The target is a DUF2007 domain-containing protein from Betaproteobacteria, possibly a single domain of the full protein. The site is a mostly helical surface flanked by loops, and the binder is a 118-residue nanobody, numbered here sequentially along its chain.

Target sequence: MLTRIYAAQSCPEAEIVISLLRVDGLHPLDLERSPNVCLAGADLWYYVRIPTDEVEAARNILRSTGFERGLA

Starting nanobody: QVQLQESGGGLVQAGGSLRLSCAGSGRFSSSYIIAWFRQAPGKEREFVSSITWGTGTTVYRDSVKGRFTIARDNAANAVYLQMNSLKPEDTAVYYCAALNIGTGYFYWGQGTQVTVSS

Structure prediction before any mutation:
């Protein structure tokens, strides 16, 4: 079961967040893409999704690195 | 607004090395992440590596881990990407970017071409 943990304003921001979480051993889902194009949600945000049992660890990592703006 | 100047791109044989540099016009604060992205013809720009200016924390895309090293130089207000064991698949325009963590905005450099011949 997946939970949205972060709302990025751009695909590159979301990629950095995903990479940061993976460095700490977490398993965020890859971003959705049409061929060669990163897909935003209907609200134009790029959501990072992660297994629900990893949410608290992810929030702590993102908060401690300064990614508070987009926390879900 | 941060202005970024990339340098160090060029043509290199497969297995070779290059070092890219990214210098900032003003001092980076602890709230910045400096990153390298790359874009090959016909492909979407993709993340390569980043360093958090304040903590020195580094991140690498899986395909470059162990081959590329990102480092900061506080005195020069610059970031370097050492690229070893280069492959033709690494051929791209490499962009330096500065992410303001608080706003989510990226500030982009002009790009430097890296071409790896087989």

All the structures and binding outcomes here were computed, and none was measured. In the starting model, the nanobody's framework residues Phe37, Phe47 and Trp108 joined its CDR loops around the target's Pro12, Ile16 and Ser19, while CDR3 also reached Gly66 and Phe67. Each mutant was built on the baseline, the best design up to that point.

The first mutant combined I33Y in CDR1 with L99F, G102P and F106L in CDR3. Ile33 had lain against the target's Ile16 and Phe67, Leu99 against Phe67, and Phe106 across Pro12, Glu13 and Ile16, while Gly102 grazed Arg69. After these swaps, the binder was predicted to hold on more loosely than the baseline. No reliable pose emerged, so the blame could not be placed.

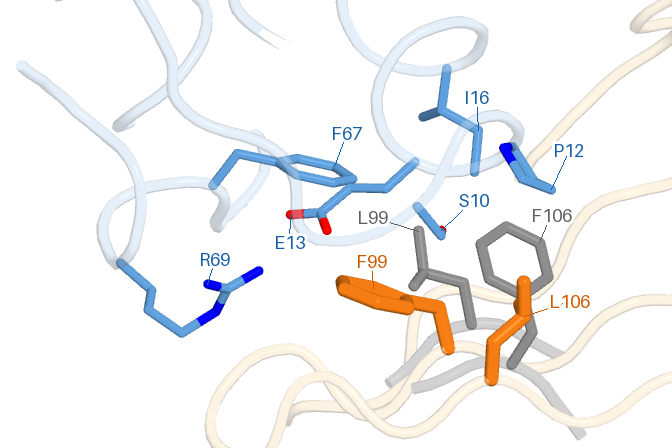
L99F and F106L near the target's Pro12, Glu13, Ile16 and Phe67, with old side chains gray, new ones orange and target residues blue. The close-ups each come from a single predicted structure, whose polar contacts are dashed; some don't hold up in repeat predictions, and the text doesn't count them.

Next came V59D and G104S. Val59, in CDR2, had rested on the target's Ser19, Leu20 and Val23, and Gly104, in CDR3, had brushed Gln9, Glu13 and Arg69. Carrying the pair, the binder was predicted to bind far worse and had no dependable pose. Burying a carboxylate against leucine and valine would be costly, though the serine may also have contributed.

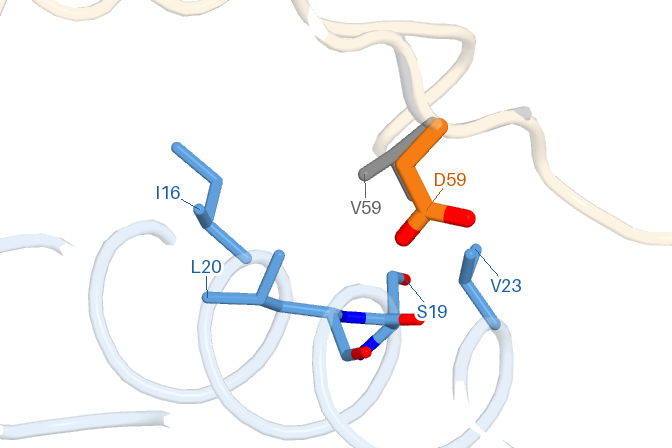
V59D laid onto the baseline pose, beside the target's Ser19, Leu20 and Val23.

T58I altered a CDR2 residue that just reached the target's Val23, and F106N removed the ring over Pro12, Glu13 and Ile16. The predicted outcome was essentially no change, and the baseline stayed. The pose shifted, however. Ile58 made no lasting contact, Asn106 hydrogen-bonded to the target's Ser10, and the binder's Leu99 moved from Phe67 to Pro12, perhaps partly covering for the ring.

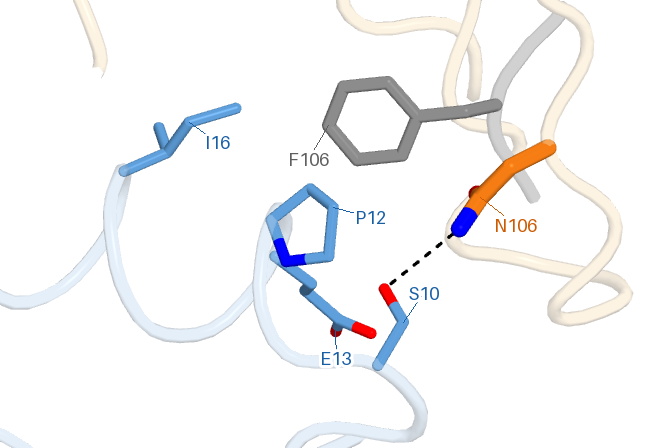
F106N with the target's Ser10, Pro12, Glu13 and Ile16.

I33V and F106L trimmed two side chains that met the target's Ile16, while G102D and G104E replaced glycines skirting Arg69. This mutant was predicted to bind far worse, and could not be placed with confidence. Reduced hydrophobic cover and new acid near the target's Glu13 were both plausible causes.

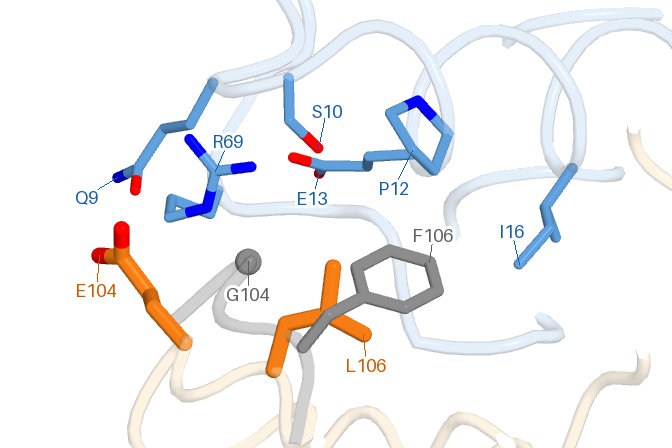
G104E and F106L laid onto the baseline pose, near the target's Gln9, Glu13, Ile16 and Arg69.

Another mutant paired T55S and T57L in CDR2 with I101L and G102P in CDR3. Thr55 had no stable contact, Thr57 grazed the target's Leu20, Ile101 lay on Gly66 and Phe67, and Gly102 brushed Arg69. The computed binding call was an improvement, and all four swaps entered the baseline. Leu57 now reached Thr65, while Leu101 and Pro102 kept their predecessors' partners and Ser55 stayed clear. The binder's Val59 lost Val23, and Thr103 lost its backbone hydrogen bond to Gln9. Added nonpolar contact and a proline-stiffened loop may have outweighed those losses, but no swap was isolated.

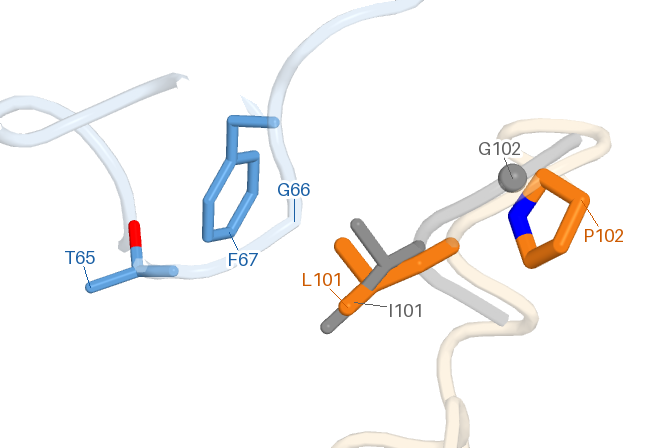
I101L and G102P beside the target's Thr65, Gly66 and Phe67.

I33S replaced an isoleucine now resting only on the target's Phe67, and G104H enlarged the glycine near Gln9, Glu13 and Arg69. For predicted binding, the pair was strongly detrimental. The model found no convincing pose. Serine offers an aromatic ring little surface, and histidine may have crowded the loop.

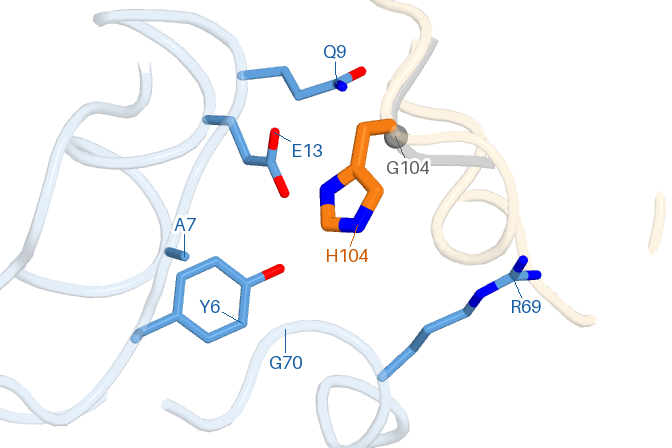
G104H among the target's Gln9, Glu13 and Arg69.

G104Q changed the same glycine, and F106Y added a hydroxyl to the ring covering the target's Pro12, Glu13 and Ile16. After these swaps, the modelled grip was far looser than the baseline's, with no trustworthy pose. Either a hydroxyl on a nonpolar patch or added bulk at 104 could have been responsible.

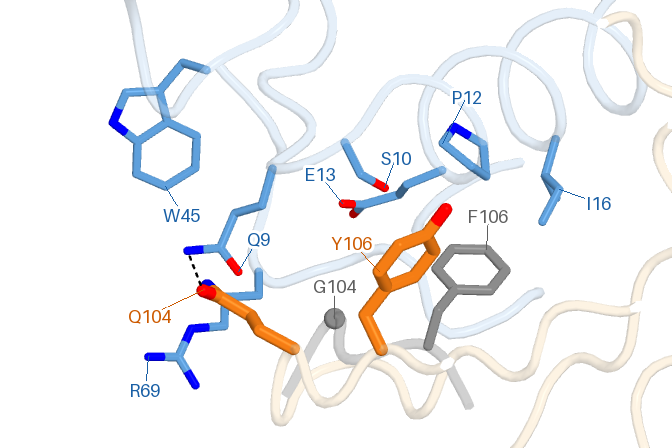
F106Y and G104Q near the target's Gln9, Pro12, Glu13 and Ile16.

V59Y came alone, at a valine then touching the target's Ser19 and Leu20. Carrying it, the binder was expected to bind far worse, and its placement became uncertain. Tyrosine was probably too large for a spot so close to the helix.

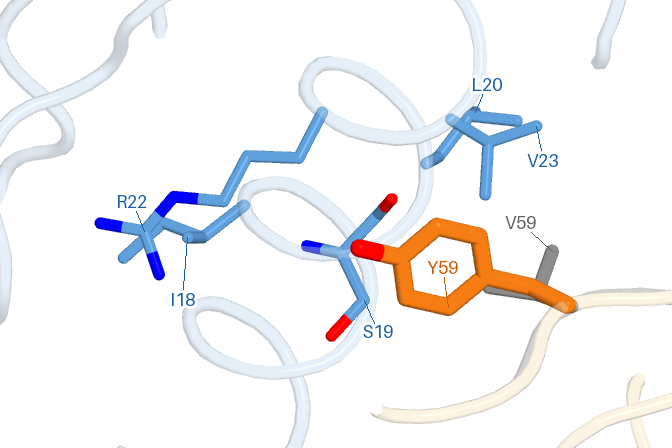
V59Y laid onto the baseline pose, against the target's Ser19, Leu20, Arg22 and Val23.

T52S removed a methyl group from a CDR2 residue with no persistent target contact. The predicted result was an improvement, and the swap was kept. Ser52 stayed off the target too, although the binder's Thr103 regained its backbone hydrogen bond to Gln9. The effect was presumably indirect, as local contacts did not explain it.

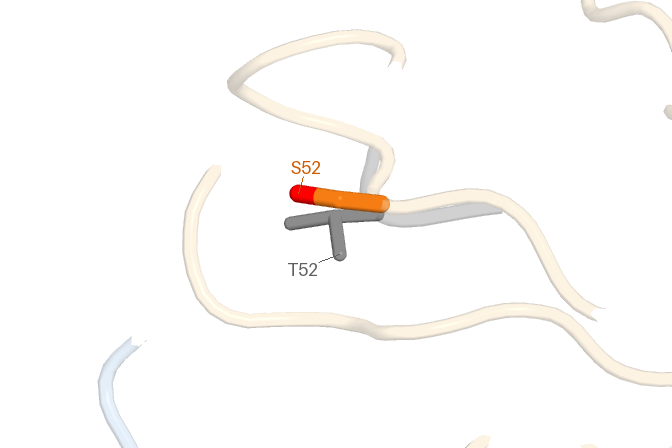
T52S, with no target residue close enough to be drawn.

S50F enlarged a CDR2 serine that only grazed the target's Ile16, and N100D changed a CDR3 residue without a regular partner. This mutant was predicted to bind better and became the baseline. Phe50 lay against both Ile16 and Leu20, Asp100 made no stable contact, and the binder's Leu99 eased off Phe67. Filling a hydrophobic gap seemed the likeliest explanation, though the swaps were not separated.

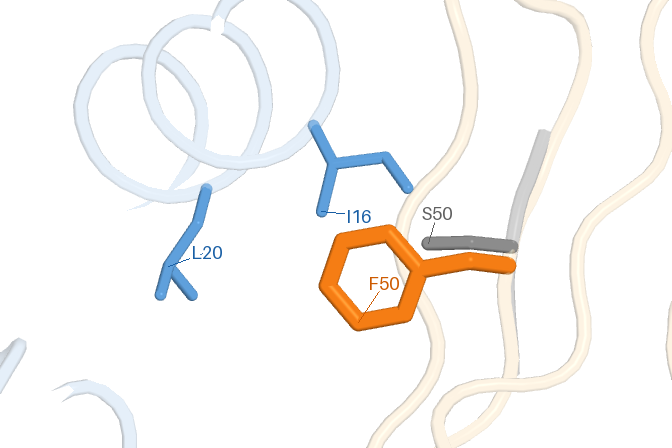
S50F beside the target's Ile16 and Leu20.

F50S and S55T then restored two starting residues, alongside P102D and F106D. Phe50 and Phe106 had both covered the target's Ile16, Pro102 had brushed Arg69, and Ser55 had been free. Computed binding was greatly weakened. Ser50 scarcely reached Ile16, Thr55 and Asp102 found no partner, and Asp106 hydrogen-bonded to Ser10, probably a poor exchange for two rings on the helix.

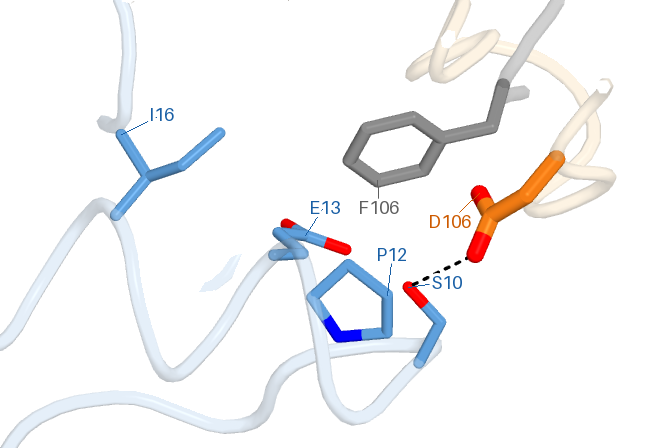
F106D with the target's Ser10, Pro12, Glu13 and Ile16.

The next mutant carried L57Y, L101T, T103N and G104S. Leu57 had skimmed the target's Leu20 and Thr65, Leu101 had covered Gly66 and Phe67 with a backbone hydrogen bond to Arg69, Thr103 had bonded to Gln9, and Gly104 had lain near Glu13. For predicted binding, the set was highly detrimental. Tyr57 settled on Leu20 and Ser104 hydrogen-bonded to Glu13, but Thr101 kept only Phe67 and Asn103 lost the Gln9 bond. The new contacts apparently could not replace CDR3's earlier fit.

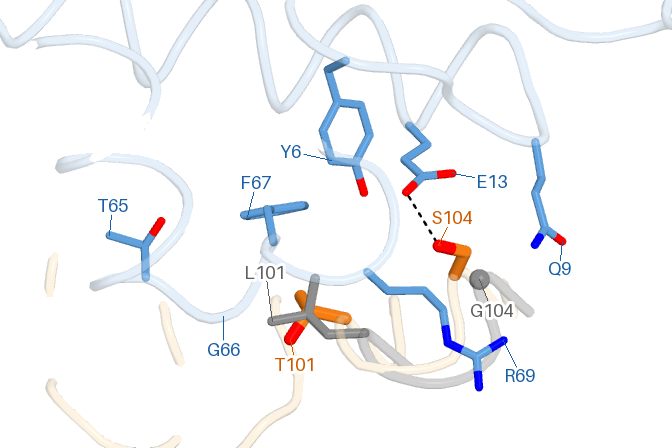
L101T and G104S near the target's Gln9, Glu13, Gly66, Phe67 and Arg69.

F106D was then made alone, again removing the ring from the target's Pro12, Glu13 and Ile16. After this swap, the binder was predicted to hold on far more loosely. Asp106 only brushed Ser10, and Thr103 lost its bond to Gln9. Since neutral asparagine had been tolerated in an earlier, shifted pose, negative charge near Glu13 probably compounded the loss of hydrophobic cover.

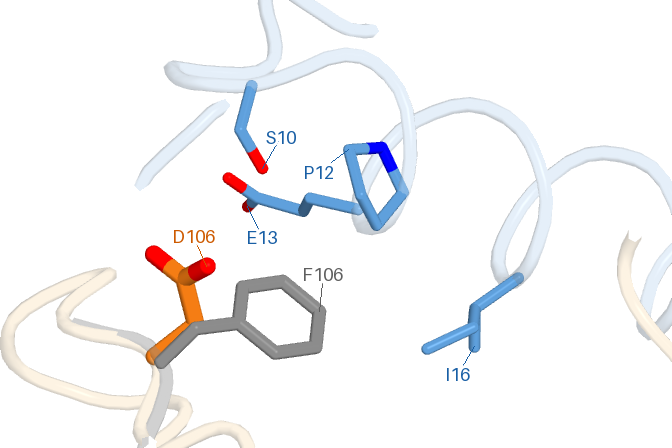
The lone F106D swap near the target's Ser10, Pro12, Glu13 and Ile16.

I33Y, F50P and F106V changed three residues gathered around the target's Ile16, and Y105N changed one in CDR3 without lasting contact. Carrying these, the binder was predicted to bind worse. Tyr33 added Leu20 and a hydrogen bond to the Thr65 backbone, but Pro50 kept only Ile16, Val106 kept only Pro12, and Asn105 stayed clear. The binder's Phe47 also lost a backbone hydrogen bond to Glu15. The tyrosine may have partly offset the missing rings.

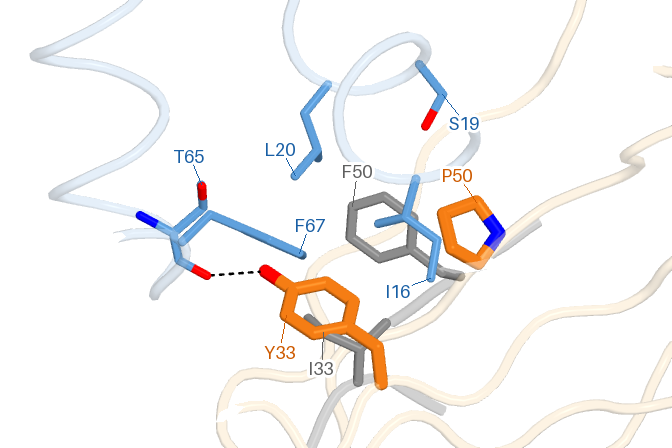
I33Y and F50P near the target's Ile16, Leu20, Thr65 and Phe67.

F50I replaced the ring on the target's Ile16 and Leu20, while L99W enlarged a leucine in light contact with Glu13, Ile16 and Phe67. The predicted outcome was a steep decline, without a reliable pose. Isoleucine may have filled the gap poorly, or tryptophan may not have fitted.

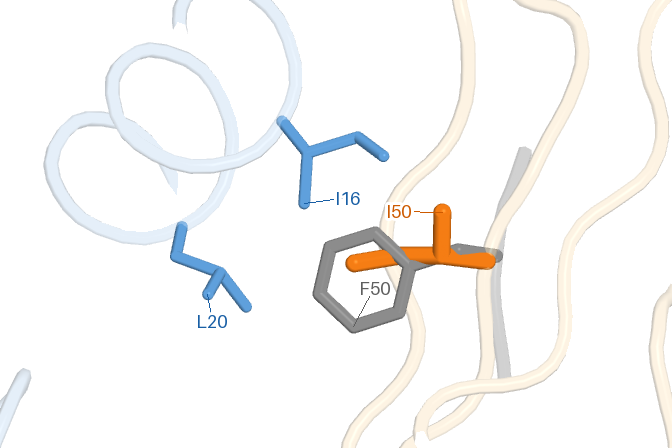
F50I beside the target's Ile16 and Leu20.

V59P altered the valine on the target's Ser19, Leu20 and Val23, and Y105I replaced the tyrosine that had no regular partner. This mutant was predicted to bind far worse. Pro59 retained only Val23, and Ile105 stayed off the target. As with aspartate and tyrosine, the position seemed to suit valine's shape and chemistry better, although Y105I could have contributed.

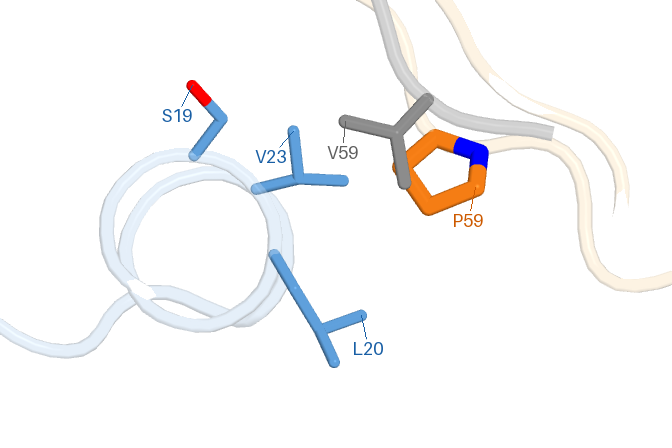
V59P with the target's Ser19, Leu20 and Val23.

I33F, L99F, G104K and F106E changed residues that between them touched the target's Gln9, Pro12, Glu13, Ile16, Phe67 and Arg69. Computed binding was greatly weakened. Phe99 spread over Pro12, Glu13 and Ile16, and Lys104 formed a salt bridge with Glu13. However, Phe33 lost Ile16, and Glu106, though hydrogen-bonded to Ser10, sat close to Glu13. That repulsion would fit the result for F106D alone.

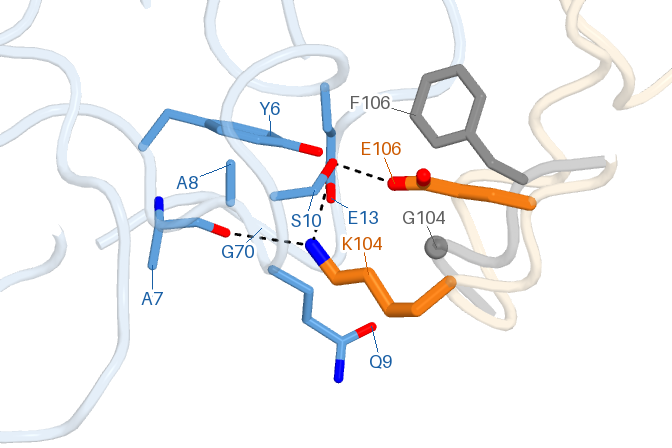
G104K and F106E near the target's Ala7, Gln9, Ser10 and Glu13.

The best design overall was therefore the baseline carrying S50F, T52S, T55S, T57L, N100D, I101L and G102P. It was predicted to bind far better than the start, with a confidently modelled interface.

Final nanobody: QVQLQESGGGLVQAGGSLRLSCAGSGRFSSSYIIAWFRQAPGKEREFVSFISWGSGLTVYRDSVKGRFTIARDNAANAVYLQMNSLKPEDTAVYYCAALDLPTGYFYWGQGTQVTVSS

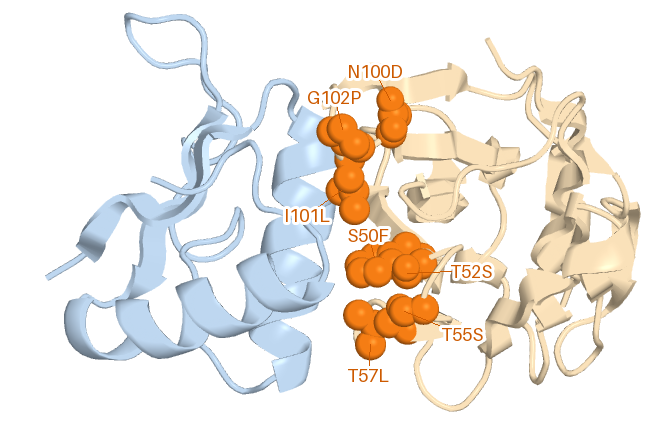
The final complex, with the target pale blue, the binder pale orange and side chains that differ from the start as orange spheres.

The predictions favor hydrophobic cover over the target's Pro12, Ile16 and Leu20, supplied by the binder's Ile33, Phe37, Phe47, Phe50, Phe106 and Trp108. They favor a compact nonpolar residue at 59, valine here, against Ser19, Leu20 and Val23, and an aliphatic one at 101 against Gly66 and Phe67. Polar contacts in the final model lay around this core: backbone hydrogen bonds from the binder's Phe47 to Glu15, Leu101 to Arg69 and Thr103 to Gln9, and a salt bridge from Asp62 to Arg22. Serine was preferred to threonine at 52, away from the target.

The predictions argue against acid at binder position 106, against bulk at 59 and, less directly, against charge or proline at 59 and giving up the ring at 50. Gly104 also looks best left alone, since every mutant that replaced it was predicted to bind far worse, though always with other swaps present.